Scientist: The target is an Lsr2 family protein from Actinomycetes, possibly just one domain of it: MAQRVQVILEDDIDGGPADETVTFGLDGATYEIDLNERNAAALRDAMAAYVGAGRRSGGRRSTRRKSSDSGSSSSSGTSEIREWARANGYEVSERGRISAEVKEAYEKATS

The starting design is an 81-residue minibinder: SRYRLIRRMREAFPALANLPDRAYEIFMFFKSGRTLIITIRDGRVFLRERGRPGREWDFSDAAIDAFINELARLIREAESQ

Folding the sequences together gives this model.
């Protein structure tokens, strides 16, 4: 019979058990922190006013300008490239690798 | 240190081969219905079976050896059911 193992990570603030991993940014750097439920809520509460008052910048988020043009909601990778290539007259298989030529054409057309 | 303890656990027990360095608590569930609980905190490792008191060790080499031997013994018992 197979054994099952469950692992709980350490909360980065209190040193007790963590319930989730939260990602946040500051000054262009991205951080990950393991937090229990209370500390995760505290972090989100502490940041709420600044998130509400701030302006989202950069392209990391799907802005309405970027998302409507790029269709990045379909960031499925090779499948998207493959469908685009067929629509634009390139010869591609339904499986396997996509040539560098096709990838470059796709990137130029969608950038 | 906790890294040395966790490395020893990974090496000694196939079920724990992917144990992350930041592990705080580990639950091992056996087909018998028995559960072993390992807690790593405050410079110590605690080992117990669910519903029972346990033992603790510090991170000295001798204590880690003793912990590994005791964990191995409890795993064998839990698997033998």

How does it sit?

Colleague: All structures and binding effects here are computed, not measured, and may be mistaken. The binder's first strand pairs with the target's N-terminal strand through backbone hydrogen bonds: Tyr24 and Glu25 to target Ile8, Phe27 to Gln6, and Phe29 to Arg4. In the preceding binder loop, Leu16, Leu19 and Pro20 cover target Val5, Val7 and Leu9. Binder Arg2 forms a salt bridge with target Glu10, and Arg22 with Asp12 and Asp34. This design is our initial reference.

Scientist: What does Y24L/F29H/E79K do?

Colleague: It is expected to reduce affinity, and its pose is uncertain. In the reference's first strand, Tyr24 lies against target Leu9, Glu10, Gly16 and Pro17, and Phe29 against Arg4. Leucine may not cover what the broad tyrosine ring does. Glu79, in the second helix, has no stable contact to lose.

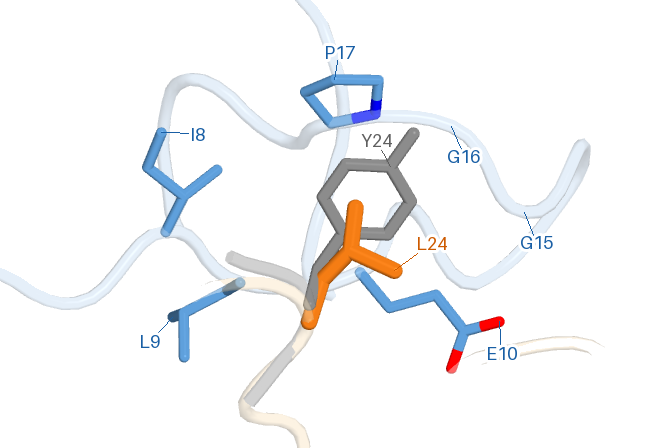
Y24L near target Leu9, Glu10, Gly16 and Pro17, with the old side chain gray, the new one orange and target residues blue. Each close-up shows one of several predicted models, with close polar atoms joined by dashes; a bond that most other predictions lack is treated as absent in the text.

Scientist: And the loop replacements L19Y/R22L/A23V?

Colleague: Predicted affinity decreases sharply, with no dependable placement. Leucine cannot make Arg22's salt bridges to the target's aspartates, a plausible cause. Extra bulk at 19 and 23, both near target Val7, could also contribute.

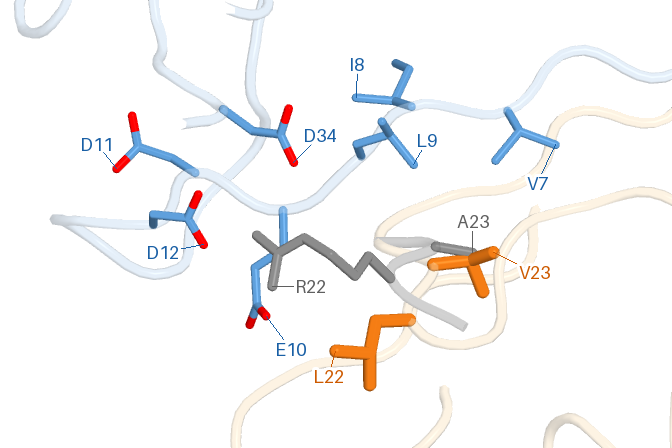
R22L and A23V laid onto the reference pose, near target Val7, Glu10, Asp12 and Asp34.

Scientist: How about R2I/R22L/F30A?

Colleague: It comes out far behind in the prediction and finds no settled pose. Both arginines facing the target's acidic patch, from the first helix and the loop, become hydrophobic, which probably leaves those carboxylates unpartnered. The strand's Phe30 only grazes target Met1 and Gln3 to begin with.

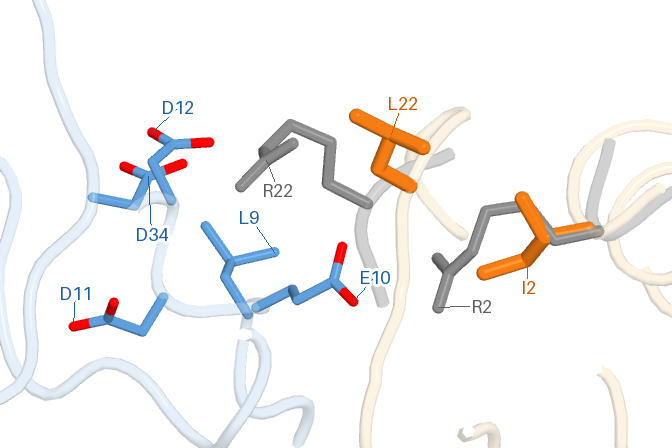
R22L and R2I laid onto the reference pose, near target Glu10, Asp12 and Asp34.

Scientist: What happens with R2Y/F29M/K31R?

Colleague: This variant scores below the reference, and its position is unresolved. Tyrosine lacks the charge to pair with target Glu10, and flexible methionine replaces the flat ring against target Arg4. Either might matter more than changing loop residue Lys31, which has no lasting contact.

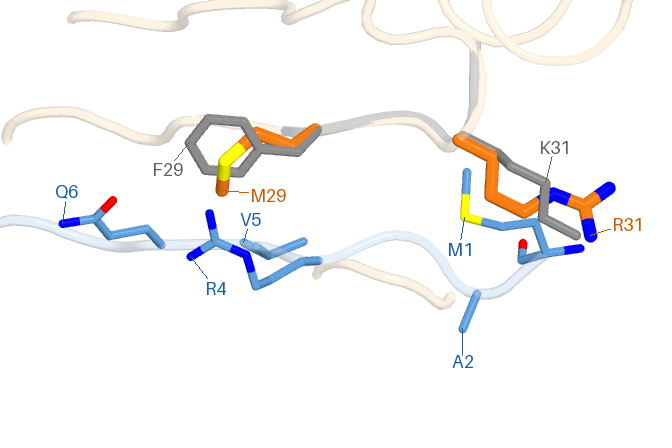
F29M and K31R laid onto the reference pose, near target Met1, Arg4 and Gln6.

Scientist: Next is L19Q/Y24N/F29Y.

Colleague: The modelled interface deteriorates greatly, leaving no trustworthy pose. Polar amides replace the leucine on target Val7 and the ring spanning Leu9 and Pro17, so lost nonpolar coverage is a reasonable guess. Position 29 stays aromatic, but its effect cannot be separated.

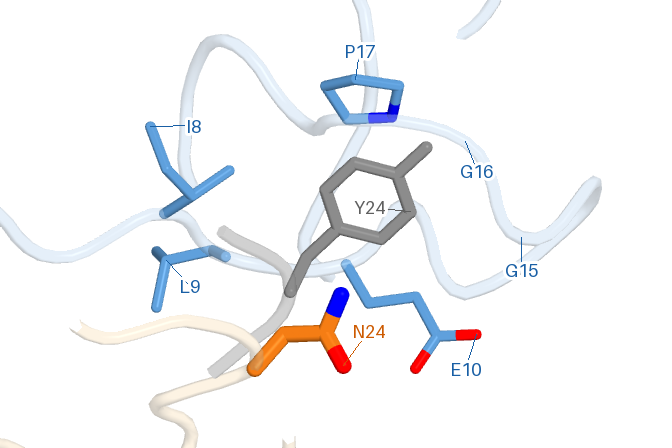
Y24N near target Ile8, Leu9, Glu10 and Pro17.

Scientist: And L16Y/P20I/Y24V?

Colleague: Affinity is expected to fall steeply, and the docking is unreliable. Valine is hydrophobic but probably too short for Tyr24's role. The loop also changes where Leu16 meets target Val5 and where rigid Pro20 meets Val7 and Leu9.

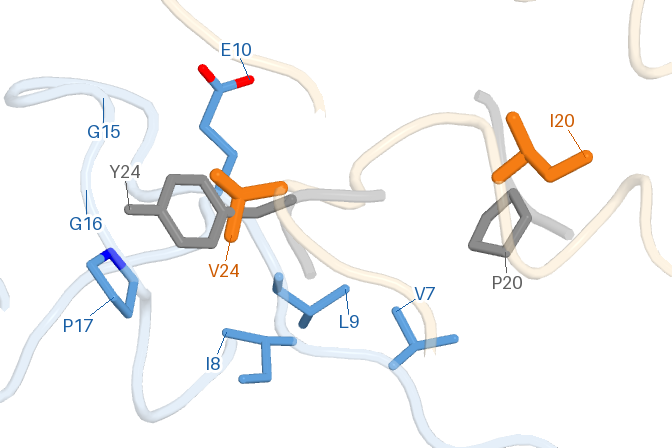
Y24V and P20I near target Val7, Leu9, Gly16 and Pro17.

Scientist: What about F27L/M28P/E79D?

Colleague: It scores far below the reference, without a credible pose. Met28 only brushes target Arg4 and Val5, but it sits within the pairing strand. Proline lacks a backbone NH and tends to distort strands, making it a suspect. Phe27's ring against target Ile8 also goes, while the shortened Glu79 has no regular partner.

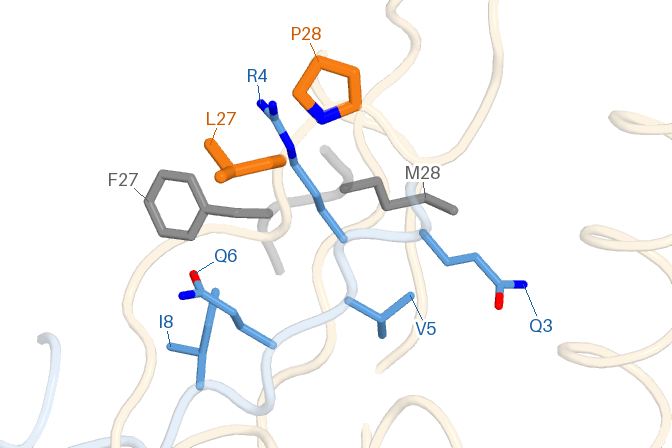
F27L and M28P near target Arg4, Val5, Gln6 and Ile8.

Scientist: How does L19R/A23D/E25Q fare?

Colleague: It falls far behind in the prediction, with no clear binding arrangement. Charges arrive at loop positions beside the target's nonpolar Val7, where burying them would probably be costly. Glu25 bonds to target Ile8 through its backbone, which glutamine could in principle preserve.

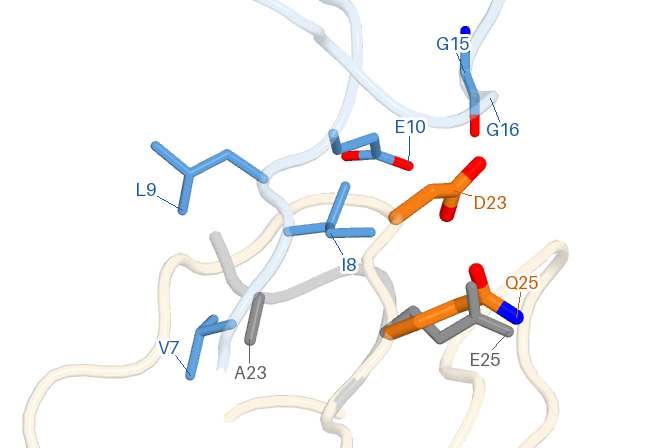
E25Q and A23D laid onto the reference pose, near target Val7, Ile8 and Leu9.

Scientist: And Y24R/I26L/F29H, all in the first strand?

Colleague: Predicted affinity decreases, and the pose is doubtful. Arginine might seem suited to nearby target Glu10, but it lacks tyrosine's broad ring. Leucine reshapes the contact with target Val7, and histidine makes the ring beside Arg4 smaller and more polar, so the cause is unclear.

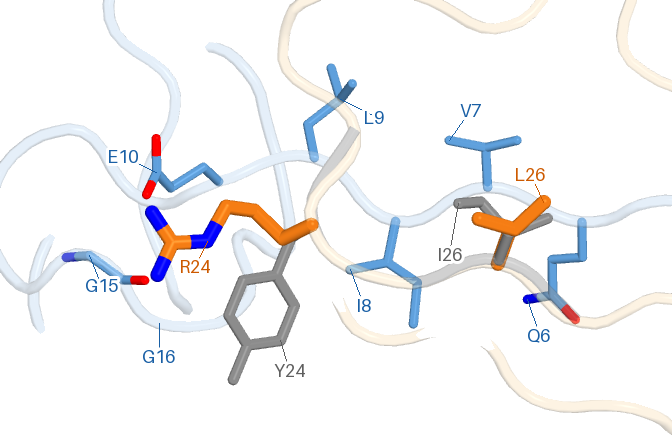
Y24R and I26L laid onto the reference pose, near target Val7, Ile8, Leu9 and Glu10.

Scientist: What of A15S/T35I/A62S?

Colleague: Predicted affinity is essentially unchanged. The loop's Ala15 only skims target Val5, while serine hydrogen-bonds to the backbone of target Ala2, with no evident net benefit. Positions 35, in the second strand, and 62, in the second helix, make no consistent contact before or after.

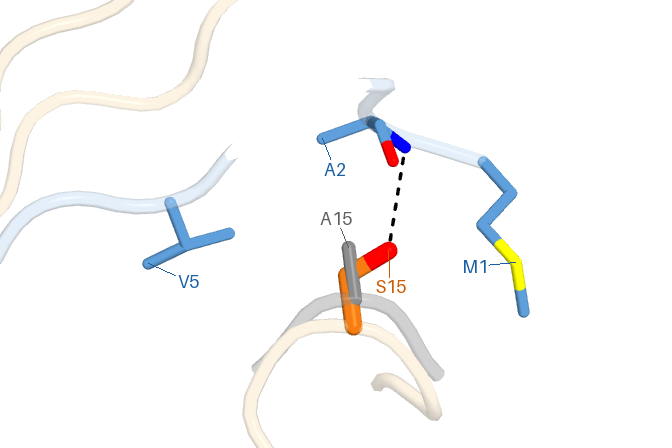
A15S near target Met1, Ala2 and Val5.

Scientist: Then R2V/R22L/A23G?

Colleague: A large reduction in affinity is expected, and no pose is convincing. Again the positive charges facing target Glu10, Asp12 and Asp34 disappear. Glycine at 23 may also loosen the loop leading into the paired strand.

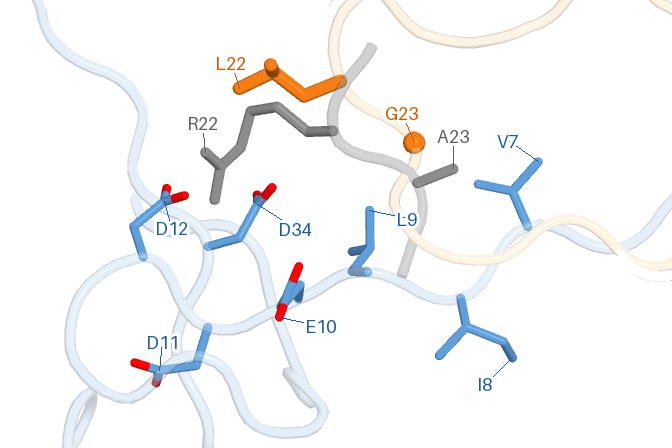
R22L and A23G laid onto the reference pose, near target Glu10, Asp12 and Asp34.

Scientist: How about R2E/A15V/L19F?

Colleague: This one comes out behind in the prediction, with its placement in doubt. Glutamate at 2 would put a negative charge opposite target Glu10, likely turning attraction into repulsion. The larger loop side chains near target Val5 and Val7 cannot be judged separately.

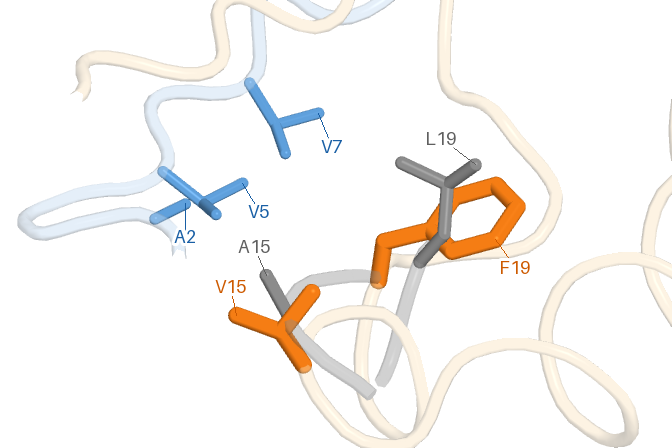
A15V and L19F near target Ala2, Val5 and Val7.

Scientist: And Y24N/F27H/F30N?

Colleague: The modelled interface deteriorates severely, and no firm pose emerges. The strand's aromatics near target Leu9, Ile8 and Met1 all become smaller and more polar. The result fits a need for Tyr24, though it doesn't isolate that residue.

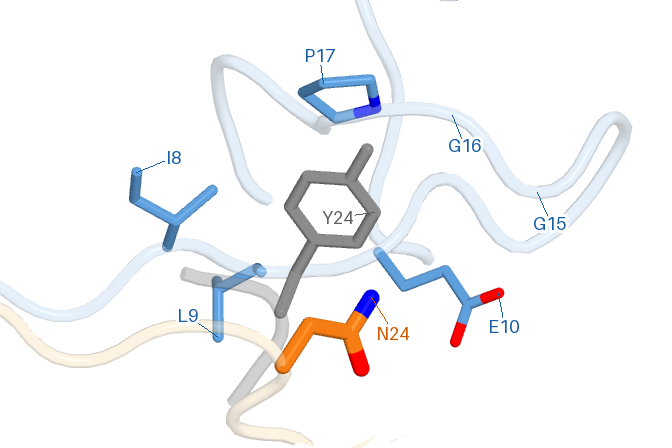
Y24N near target Leu9, Glu10, Gly16 and Pro17.

Scientist: What does A15W/P20T/F27Q do?

Colleague: Predicted affinity increases greatly, and this becomes the reference. Trp15 reaches from the loop to target Met1 and Ala2, offering far more surface than alanine. Gln27 keeps the backbone bond to target Gln6 but gives up Ile8, which binder Tyr24 and Glu25 now lie against.

There are losses too: Thr20 only grazes target Val7 and Leu9, Leu19 and Ile26 ease off Val7, and Arg22 loses a hydrogen bond to the Glu10 backbone. Tryptophan is an appealing explanation, but the replacements share the credit.

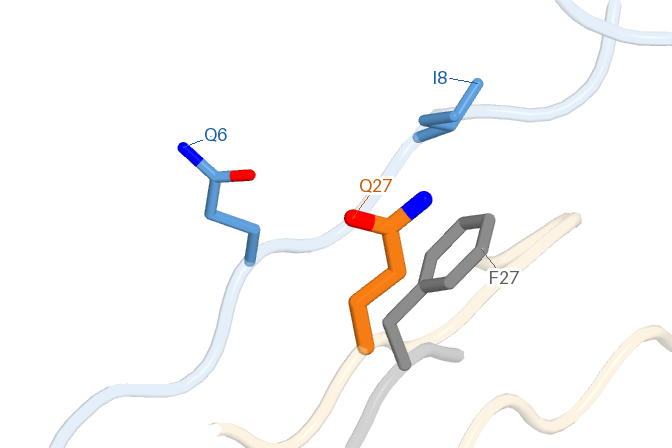
F27Q near target Gln6 and Ile8.

Scientist: From there, Y3K/R22I/A23E?

Colleague: It scores far below the new reference and has no reliable pose. Isoleucine cannot keep Arg22's salt bridge with target Asp34, and Glu23 brings negative charge near target Val7 and Glu10. Both seem likelier causes than replacing Tyr3, in the first helix, which has no persistent contact.

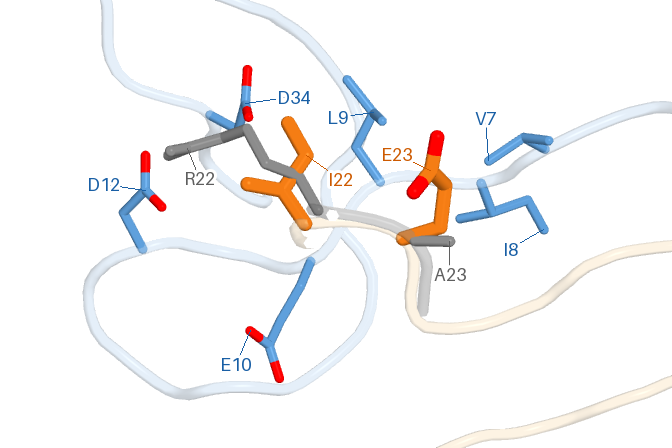
R22I and A23E laid onto the reference pose, near target Val7, Glu10 and Asp34.

Scientist: And R2K/L19F/K31L?

Colleague: It is expected to reduce affinity. Lys2 keeps the salt bridge with target Glu10, while Phe19 and Leu31 turn glancing contacts with target Val7 and Gln3 into closer ones. The contacts don't explain the decline.

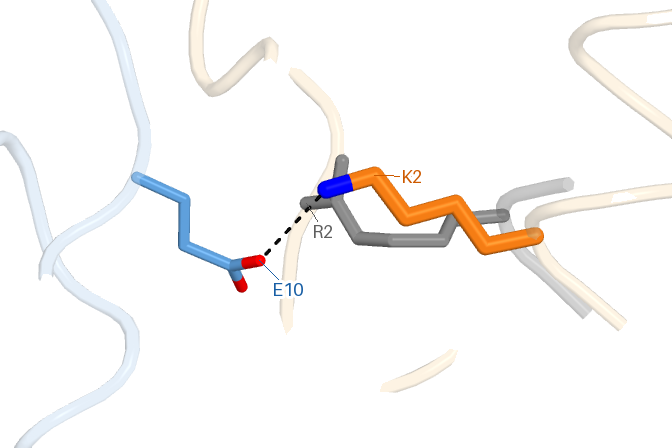
R2K near target Glu10.

Scientist: What about W15E/Y24R/E25F?

Colleague: Predicted affinity drops sharply, and the binder's position becomes uncertain. Charged residues replace the rings covering target Met1 and Ala2 and the Ile8 to Pro17 patch, probably sacrificing packing at both ends. Phenylalanine at 25, beside target Ile8, does not rescue the combination.

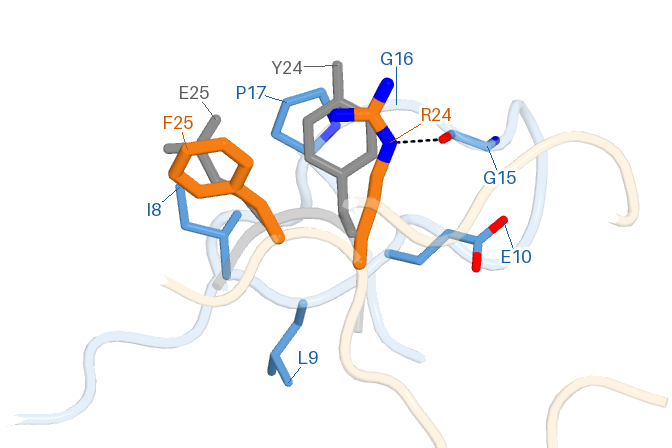
Y24R and E25F near target Ile8, Leu9, Glu10 and Pro17.

Scientist: How does W15I/A23I/E79M compare?

Colleague: The modelled interface deteriorates. Ile15 barely reaches target Met1 and Ala2, which tryptophan covers. Met79 trades glutamate's hydrogen bond to the target's Met1 backbone for a nonpolar contact. Ile23 does settle against target Val7, but the losses may outweigh that.

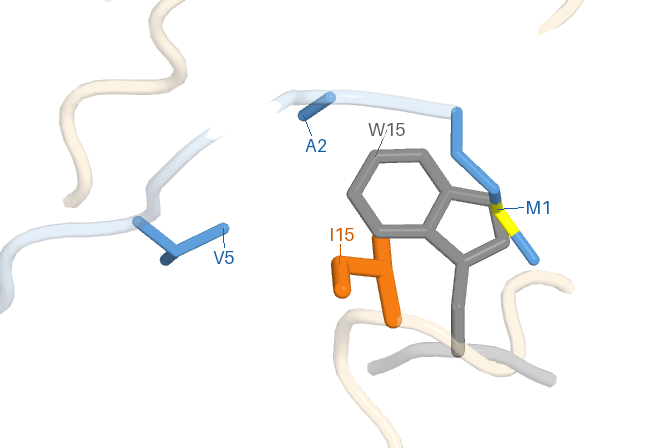
W15I near target Met1, Ala2 and Val5.

Scientist: And R2K/Y3H/A23L?

Colleague: It comes out ahead in the prediction and becomes the reference. Leu23 rests against target Val7, which alanine hardly reaches, and binder Ile26 gains contact with Val5 and Val7. Lys2 preserves the salt bridge to target Glu10, and His3 has no stable contact. Fuller nonpolar coverage is a plausible reason, though no variant tests leucine alone.

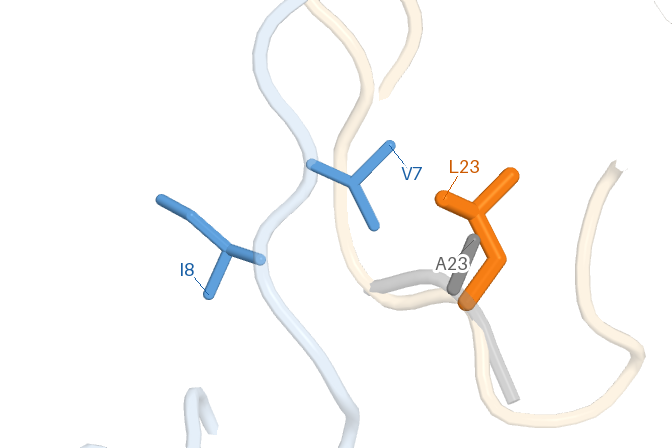
A23L near target Val7 and Ile8.

Scientist: Which design is best overall?

Colleague: That last one, carrying R2K/Y3H/A15W/P20T/A23L/F27Q. It scores far above the start, with a confidently predicted interface: SKHRLIRRMREAFPWLANLTDRLYEIQMFFKSGRTLIITIRDGRVFLRERGRPGREWDFSDAAIDAFINELARLIREAESQ

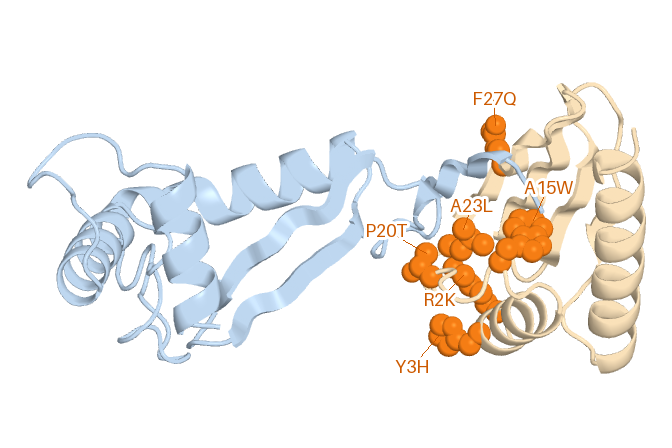
The final complex, with the target pale blue, the binder pale orange and side chains that differ from the start as orange spheres.

Scientist: So what does this target want from a binder?

Colleague: The predictions favor a strand that pairs with its N-terminal strand, using the backbone of binder residues 24, 25, 27 and 29. Position 27 can do that without an aromatic ring. They favor tyrosine at 24 over target Ile8, Leu9 and Pro17, and retain phenylalanine at 29 against Arg4 and Gln6.

Nonpolar coverage comes from binder Leu23, Ile26 and Met28 along target Val5 and Val7, and from Trp15 and Phe30 over Met1 and Ala2, with Glu79 bonding to the Met1 backbone. The acidic patch appears to want positive charge: arginine at binder position 22 for target Asp34, and lysine or arginine at 2 for Glu10.

The predictions argue against removing those charges, replacing Tyr24, shrinking Trp15, placing acids at 23 or putting proline in the paired strand. Since every variant combines replacements, each of these preferences remains an inference.